The surface this nanobody covers on its target, a helix-turn-helix domain protein from Roseobacteraceae, is mostly loop. One stretch offers prolines, a methionine, a lysine and exposed backbone, another presents a phenylalanine, and a neighbouring helix adds a tryptophan.

Target sequence: MATKPYKNKKRGTGRHVQLPEWLQSSEAWSTLKPGPRALYIELKRRFNGSNNGHIILSHRDAENALNVHRNTVGGWFKELEERGFIRLTQAPHLGPSGIGKASVWSLDELPTDDMQPALKRFMSWRKKTKPPHKKQDTPSQ

Starting nanobody: QVQLVESGGGLVQAGGSLRLSCAASGFTYPISAMAWYRQAPGKEREWVAAIFIEFGVLKYADSVKGRFTISRDNAKNTVYLQMNSLKPEDTAVYYCYVNSPGNYWGQGTQVTVSA

The predicted pose of the binder on its target:
């Protein structure tokens, strides 16, 4: 007969966010700028062992948690998603009151809470070859 | 060298029990999750049970809750699946899965449940 445990304010004591070396050594991670790295850590802080696919982090909450100005984190979310670190599992939606952005995420590094194997798309991500930057906007004058 | 060694499969009558084992060795990184999956002929591989090791969280597919128990040897990277009250629908190849650093799969062990 299980009783509902009370909320343990000490659950963070002795807890940590693991960043595996194999994740950090990937090209996808090693070429990230600091902001997207910090955002990934903030997402993983919200992983509780059983919610990978239901990690809630809005743009506003991310900005508050990372102590950054409004509109800074959108590009960081996009970067993490494009490199295959996270996947949007529920898109943001507007509530009846207007604006509400309750994005829900999964981390590729771990199996999902419906127990799909970890996708780890970032392990195969490669920086794309861009056209030479020196192909200039040189005026014909 | 990373190895996953599965054992404990076999033929059993409906209502019977089997215990599967998966011994993980050669891992140089912490293992974050261990799980059992199964695949019946002509079907997609499906999840059965998992341990998220850091948190001690156990999860079970609805089809096996109350009949299967996943456990882990704290001294070893060995995970077990105790399968009780087996049904013909449990007939499948059972695969061990380990998350760290890649996705590692065992070769599978056959479980056959006769009516």
């Amino acid at each position: 007969m299980a009783t509902k445990p009370y909320k343990n304010k000490k659950r963070g004591t002795g807890r940590h966010v693991q960043l595996p070396e194999w994740l950090q050594s990937s090209e996808a991670w090693s070429t990230l700028k600091p902001g997207p790295r910090a955002l990934y850590i903030e997402l993983k802080r919200r992983f509780n062992g059983s919610n990978n696919g239901h990690i809630i982090l809005s743009h506003r909450d991310a900005e508050n948690a990372l102590n950054v100005h409004r509109n800074t984190v959108g590009g960081w979310f996009k970067e993490l998603e494009e490199r295959g670190f996270i996947r949007l599992t529920q898109a943001p939606h507007l509530g009846p009151s207007g604006i509400g952005k309750a994005s829900v995420w999964s981390l590729d590094e771990l199996p999902t809470d419906d127990m799909q194997p970890a996708l780890k798309r970032f392990m195969s991500w490669r920086k794309k070859t861009k056209p030479p930057h020196k192909k200039q906007d040189t005026p014909s004058q | 060298q990373v190895q996953l060694v599965e054992s404990g499969g076999g033929l059993v009558q409906a209502g019977g029990s089997l215990r599967l084992s998966c011994a993980a060795s050669g891992f140089t990184y912490p293992i974050s999750a261990m799980a059992w999956y199964r695949q019946a002929p002509g079907k997609e591989r499906e999840w059965v049970a998992a341990i998220f090791i850091e948190f001690g969280v156990l999860k079970y597919a609805d089809s096996v809750k109350g009949r299967f128990t996943i456990s882990r040897d704290n001294a070893k990277n060995t995970v077990y699946l105790q399968m009780n009250s087996l049904k013909p629908e449990d007939t499948a190849v059972y695969y061990c899965y380990v998350n760290s650093p890649g996705n590692y799969w065992g070769q599978g062990t056959q479980v056959t449940v006769s009516a």

All structures and binding effects here are computed, with no experimental measurement behind them. Numbering runs sequentially along each chain, not by an antibody scheme. Each trial mutates the parent, the best nanobody so far.

Problem. In CDR3, Asn99 rests on target Pro111 and hydrogen-bonds to Lys120 and the Glu109 backbone. What does N99P do?

Solution. It is predicted to diminish binding greatly, and no reliable pose emerges. Proline lacks the side-chain amide and restricts the backbone, so it may both remove the bonds and distort the loop.

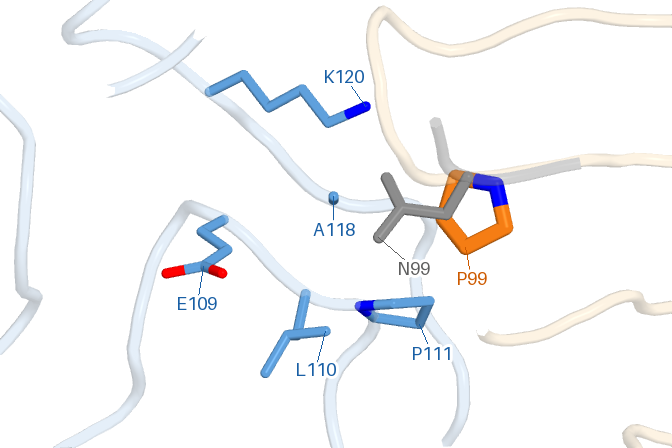
N99P laid onto the parent's pose, with the old side chain gray, the new one orange, and target Glu109, Leu110, Pro111, Ala118 and Lys120 blue. The close-ups each come from a single predicted structure, whose polar contacts are dashed; the text goes by what most predictions agree on, which may be fewer bonds.

Problem. Ala50 in CDR2 lies against target Met115. How does A50H fare?

Solution. The calculation disfavors it. Histidine reaches target Pro111 as well as Met115, but the pose shifts, suggesting that the ring needs more room than the original arrangement allows.

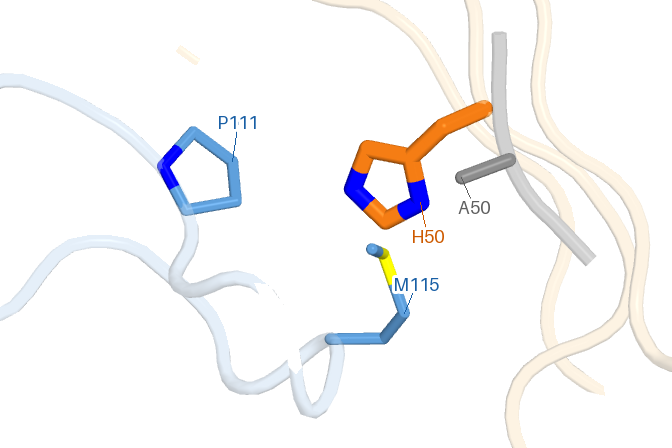
A50H with target Pro111 and Met115.

Problem. Tyr29 in CDR1 leans on target Glu21 and Trp22, while the nanobody's Asn99 links target Glu109 and Lys120. What follows from Y29K with N99W?

Solution. The pair is predicted to destabilize the complex severely, leaving no dependable pose. A bulky indole probably cannot reproduce asparagine's bonds, though either mutation could be responsible.

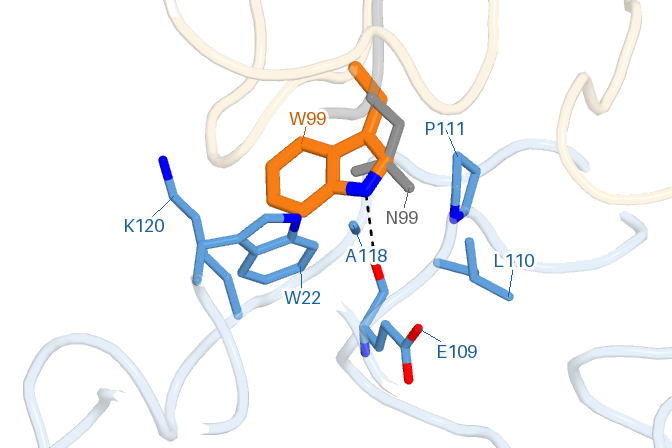
N99W among target Trp22, Glu109, Pro111 and Lys120.

Problem. In CDR3, Ser100 grazes target Trp22 and Lys120, and Asn103 hydrogen-bonds to target Lys120 and the Ala118 backbone. What about S100N with N103K?

Solution. The predicted effect is strongly negative, and the nanobody cannot be placed with confidence. The new lysine might repel target Lys120, but the trial does not separate the mutations.

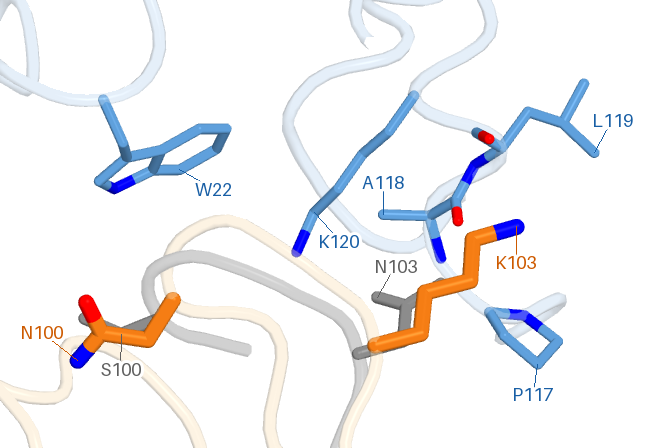
S100N and N103K laid onto the parent's pose, near target Trp22, Ala118 and Lys120.

Problem. Return to the nanobody's Tyr29, on the target helix, and Asn99, over target Pro111. How do Y29R and N99Y perform together?

Solution. They are predicted to diminish binding, so the starting design remains the parent. There is no trustworthy pose to inspect, but the loss of Asn99 is again a plausible cause.

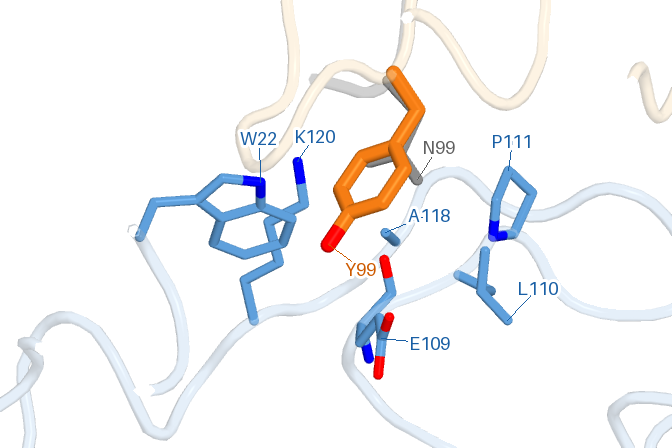
N99Y laid onto the parent's pose, near target Glu109, Pro111 and Lys120.

Problem. Phe52 in CDR2 nestles among target Phe47, Gly49, Pro111 and Met115. What happens with F52M?

Solution. It is predicted to boost binding and is carried forward. Methionine only brushes those same residues, and the nanobody's Val57 loses its contact with target Gly49. The contacts do not explain the gain; perhaps a flexible chain fits between these loops more easily than a rigid ring.

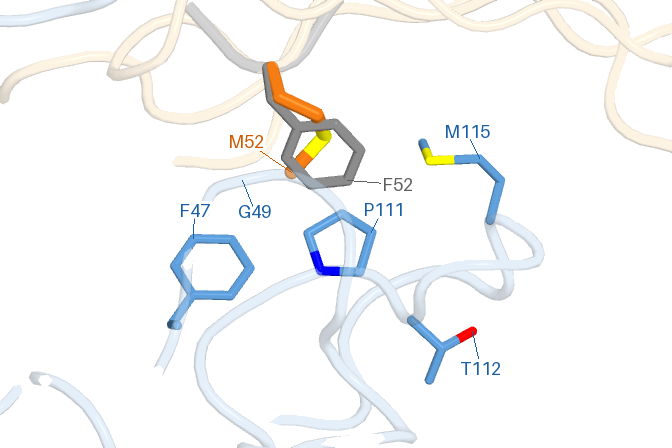
F52M with target Phe47, Gly49, Pro111 and Met115.

Problem. The parent's Met52 now sits lightly against target Phe47, Gly49, Pro111 and Met115. What does M52Y bring?

Solution. The calculation strongly disfavors it. Yet tyrosine presses against Phe47, Gly49 and Pro111 and hydrogen-bonds to the Pro111 backbone. Both aromatic residues trail methionine, which suggests that a ring here carries a cost the contacts do not reveal.

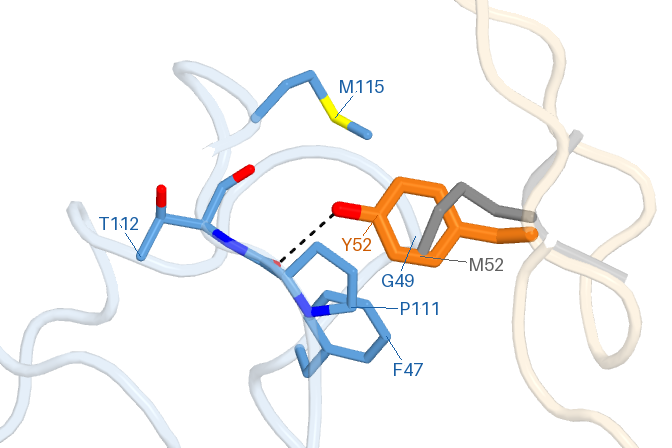
M52Y with target Phe47, Gly49, Pro111 and Met115.

Problem. Pro30 in CDR1 has no lasting contact with the target. How does P30D compare?

Solution. The predicted effect is positive, and Asp30 joins the parent. It merely skims target Trp22, too little to account for the result. Replacing proline frees a backbone NH and loosens the loop, which may help CDR1 settle against the helix.

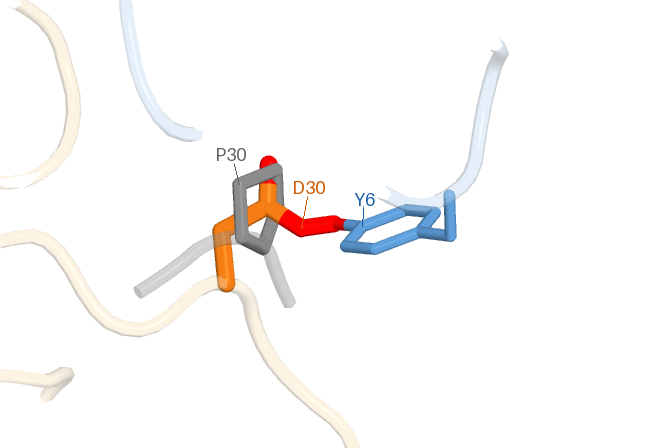
P30D with target Tyr6.

Problem. The nanobody's Asn103 bonds to target Lys120 and the Ala118 backbone. What is the effect of N103H?

Solution. It is predicted to destabilize the complex. Histidine keeps the backbone bond and lies against target Pro117 and Ala118, but gives up the bond to Lys120. The nanobody's Tyr97 also loses its hold on target Pro111 and Ala118, and framework Trp105 leaves target Pro117. The ring seems to unsettle its neighbours.

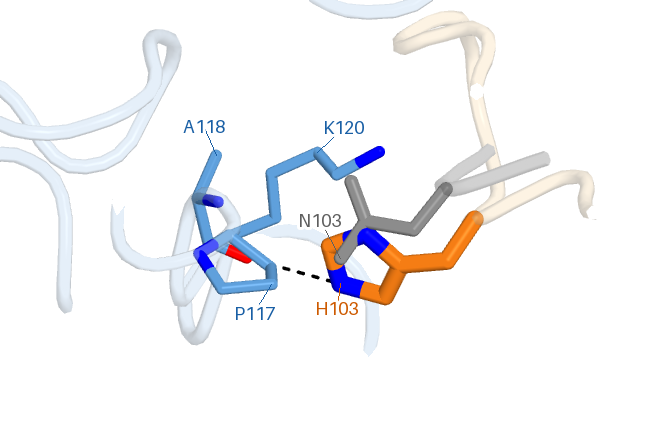
N103H with target Pro117, Ala118 and Lys120.

Problem. The parent's Tyr29 rests on target Trp22, and Phe55 in CDR2 covers target Phe47, Asn48 and Gly49. What comes of Y29D with F55L?

Solution. The pair is predicted to stabilize the complex, and both mutations are kept. Asp29 hardly reaches Trp22, while Leu55 retains Phe47 and Asn48. The nanobody's Met52 settles onto target Gly49, although its Glu54 comes near the like-charged target Glu109. In this new parent, Asp30 hydrogen-bonds to the target helix. Smaller side chains may let the loops seat better, but neither mutation can be credited alone.

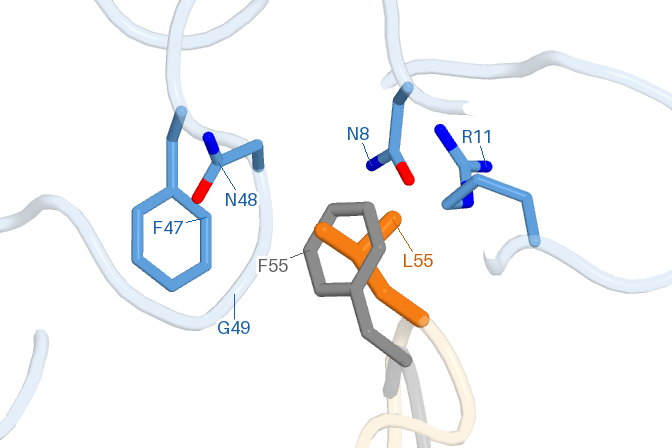
F55L with target Phe47, Asn48 and Gly49.

Problem. The nanobody's Ser100 now bonds through its backbone to target Lys120. What does S100Q do?

Solution. It is predicted to diminish binding sharply. Glutamine keeps that bond and adds packing and a hydrogen bond with target Trp22. However, the nanobody's Asp30 loses its bonds to Trp22 and the target's Glu21 backbone. The longer side chain probably competes with CDR1 for the helix.

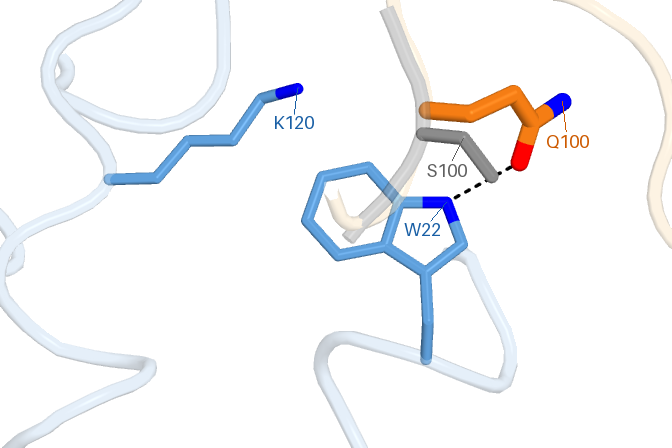
S100Q with target Trp22 and Lys120.

Problem. Tyr97 in CDR3 touches target Pro111 and Pro117 and hydrogen-bonds to the Ala118 backbone. What happens when Y97F removes its hydroxyl?

Solution. Predicted binding is about the same, and the parent keeps tyrosine. Phenylalanine retains only the Pro117 contact, so the hydroxyl's bond apparently contributes little net benefit.

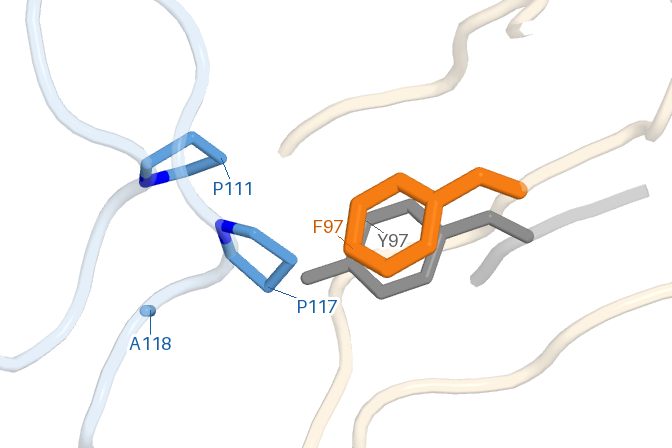
Y97F with target Pro111, Pro117 and Ala118.

Problem. Ser32 in CDR1 makes glancing contact with target Trp22, Glu109 and Leu110. How does S32R fare?

Solution. It is heavily disfavored by the calculation. Arginine forms a salt bridge with target Glu109 and lies along Pro20 and Leu110, but approaches the target's positive Lys44. Although the nanobody's Asp29 gains contact with Trp22, its Asp30 loses the helix bonds and its Asn103 lets go of target Lys120. Repulsion and displacement likely outweigh the salt bridge.

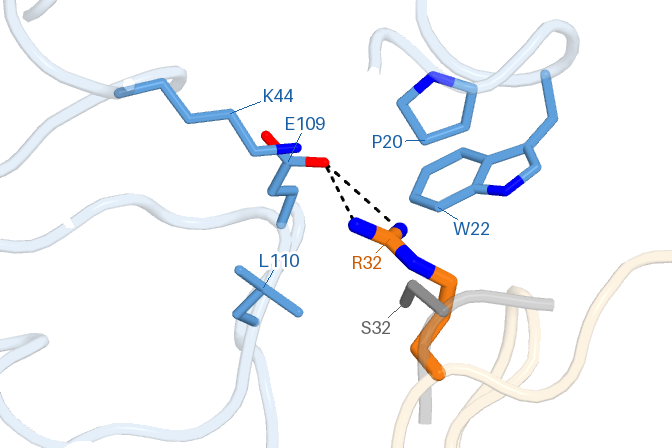
S32R with target Pro20, Lys44, Glu109 and Leu110.

Problem. Gly102 in CDR3 uses its backbone to bond to target Lys120. What does G102E change?

Solution. The predicted effect is neutral, and the mutation is not kept. The backbone bond persists, but no salt bridge appears, and the nanobody's Met52, Asn99 and Pro101 each lose some contact. An opposite charge nearby does not guarantee a useful pairing.

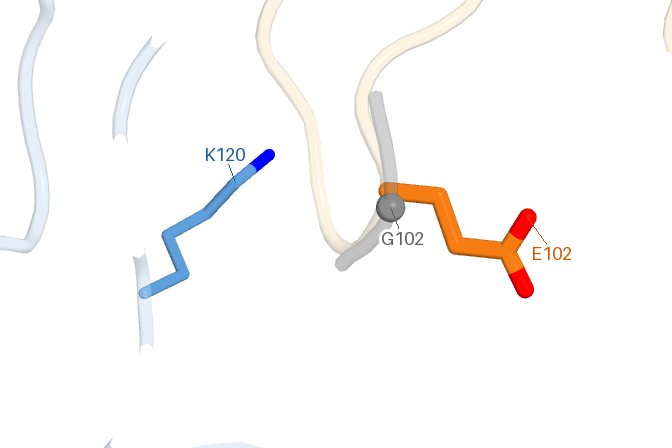
G102E with target Lys120.

Problem. In CDR2, Ala50 meets target Met115, and Leu55 meets target Phe47 and Asn48. What about A50R with L55I?

Solution. The predicted effect is negative. Both positions keep their partners; Arg50 adds bonds to the target backbone at Gly49 and Thr112, and Ile55 reaches target Arg11. The nanobody's Asp29 and Met52 gain packing, while its Tyr97 slips off target Pro111. Crowding at position 50 would agree with the histidine result, though isoleucine may contribute.

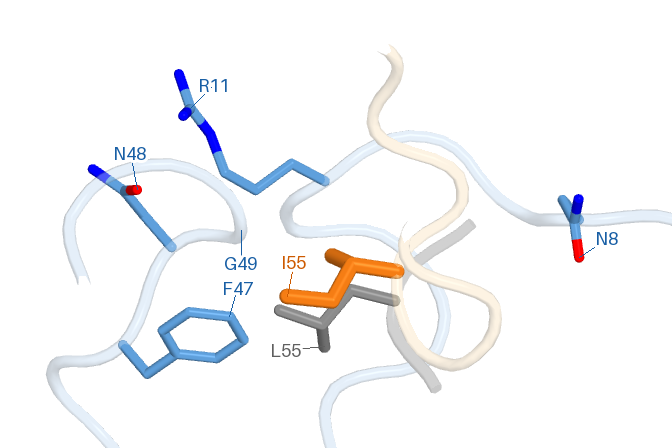
L55I with target Arg11, Phe47 and Asn48.

Problem. Ala33 in CDR1 sits on target Pro111. What follows from A33S?

Solution. It is predicted to destabilize the complex. Serine scarcely meets Pro111, and the nanobody's Asn99 loses its packing there, although its Glu54 gains a bond to the target's Gln18 backbone. A methyl group probably suits the nonpolar proline ring better than a hydroxyl does.

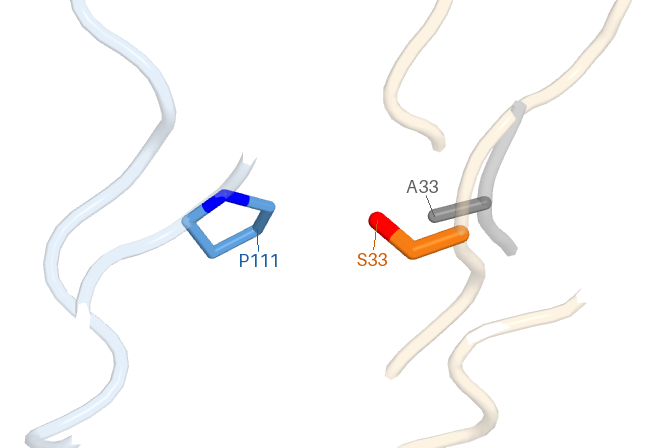
A33S with target Pro111.

Problem. Lys59 in CDR2 lies along target Ser50 and Met115 and bonds to the Asp113 backbone. How does K59R compare?

Solution. The calculation has no clear preference, so lysine stays. Arginine preserves the bond and the Ser50 contact while trading Met115 packing for Asp113, and the nanobody's Met52 picks up target Met115. Either long, positive side chain seems to serve.

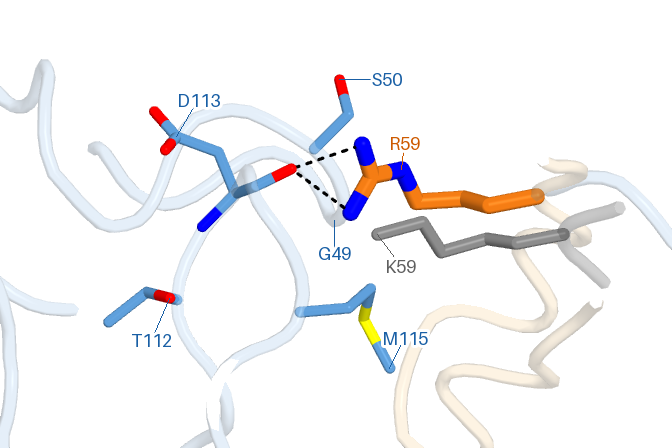
K59R with target Ser50, Asp113 and Met115.

Problem. The nanobody's Ser100 and Pro101 both bond through their backbones to target Lys120, and the proline rests on target Trp22. What do S100G and P101A do together?

Solution. Predicted binding is essentially unchanged, and the parent stands. Gly100 keeps its bond, while Ala101 keeps only the Trp22 contact, and the nanobody's Tyr97 loses touch with target Pro111. Small residues appear acceptable here, at least as a pair.

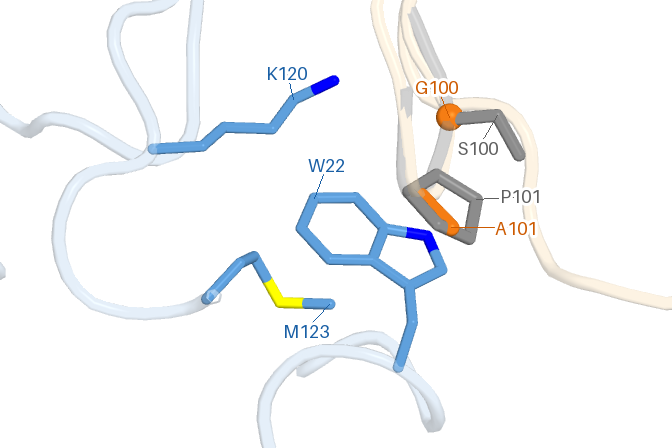
S100G and P101A with target Trp22, Lys120 and Met123.

The best design overall carries Y29D, P30D, F52M and F55L. The calculation favors it greatly over the start and models its interface with confidence.

Final nanobody: QVQLVESGGGLVQAGGSLRLSCAASGFTDDISAMAWYRQAPGKEREWVAAIMIELGVLKYADSVKGRFTISRDNAKNTVYLQMNSLKPEDTAVYYCYVNSPGNYWGQGTQVTVSA

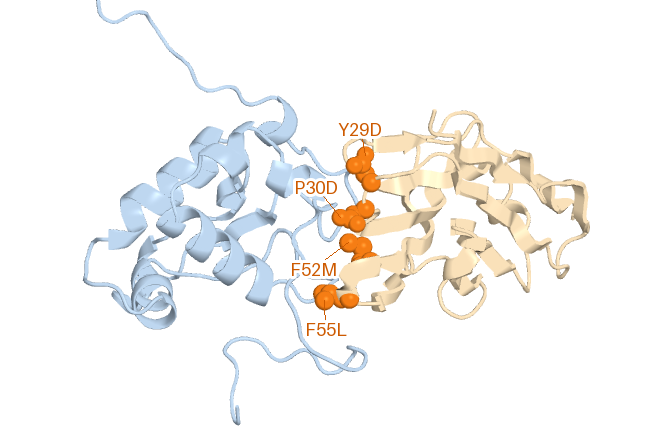
The final complex, with the target pale blue, the nanobody pale orange, and side chains that differ from the start as orange spheres.

What, then, does this target want from a binder? Along its loop from Glu109 to Lys120, the predictions favor compact hydrogen-bonding side chains: the nanobody's Asn99 and Asn103 each join the target backbone to Lys120, which the CDR3 backbone also holds. Target Pro111 and Met115 are best met by the small, nonpolar Ala33 and Ala50, and target Pro117 by an aromatic ring at nanobody position 97, with or without a hydroxyl. Framework Tyr37, Trp47 and Trp105 also line this loop, though they are untested, and position 59 accepts lysine or arginine.

Near target Phe47, the predictions favor flexible methionine at nanobody position 52, and leucine at 55 when accompanied by aspartate at 29. At the helix they favor the nanobody's Asp30, which in the final model touches target Pro20, bonds to the Glu21 backbone and uses its own backbone to bond to Trp22.

They argue against replacing either CDR3 asparagine, and against a ring at 52, a hydroxyl at 33 or bulky side chains at 32, 50 and 100. On this surface, a larger residue that adds contacts of its own is often predicted to cost more than it brings.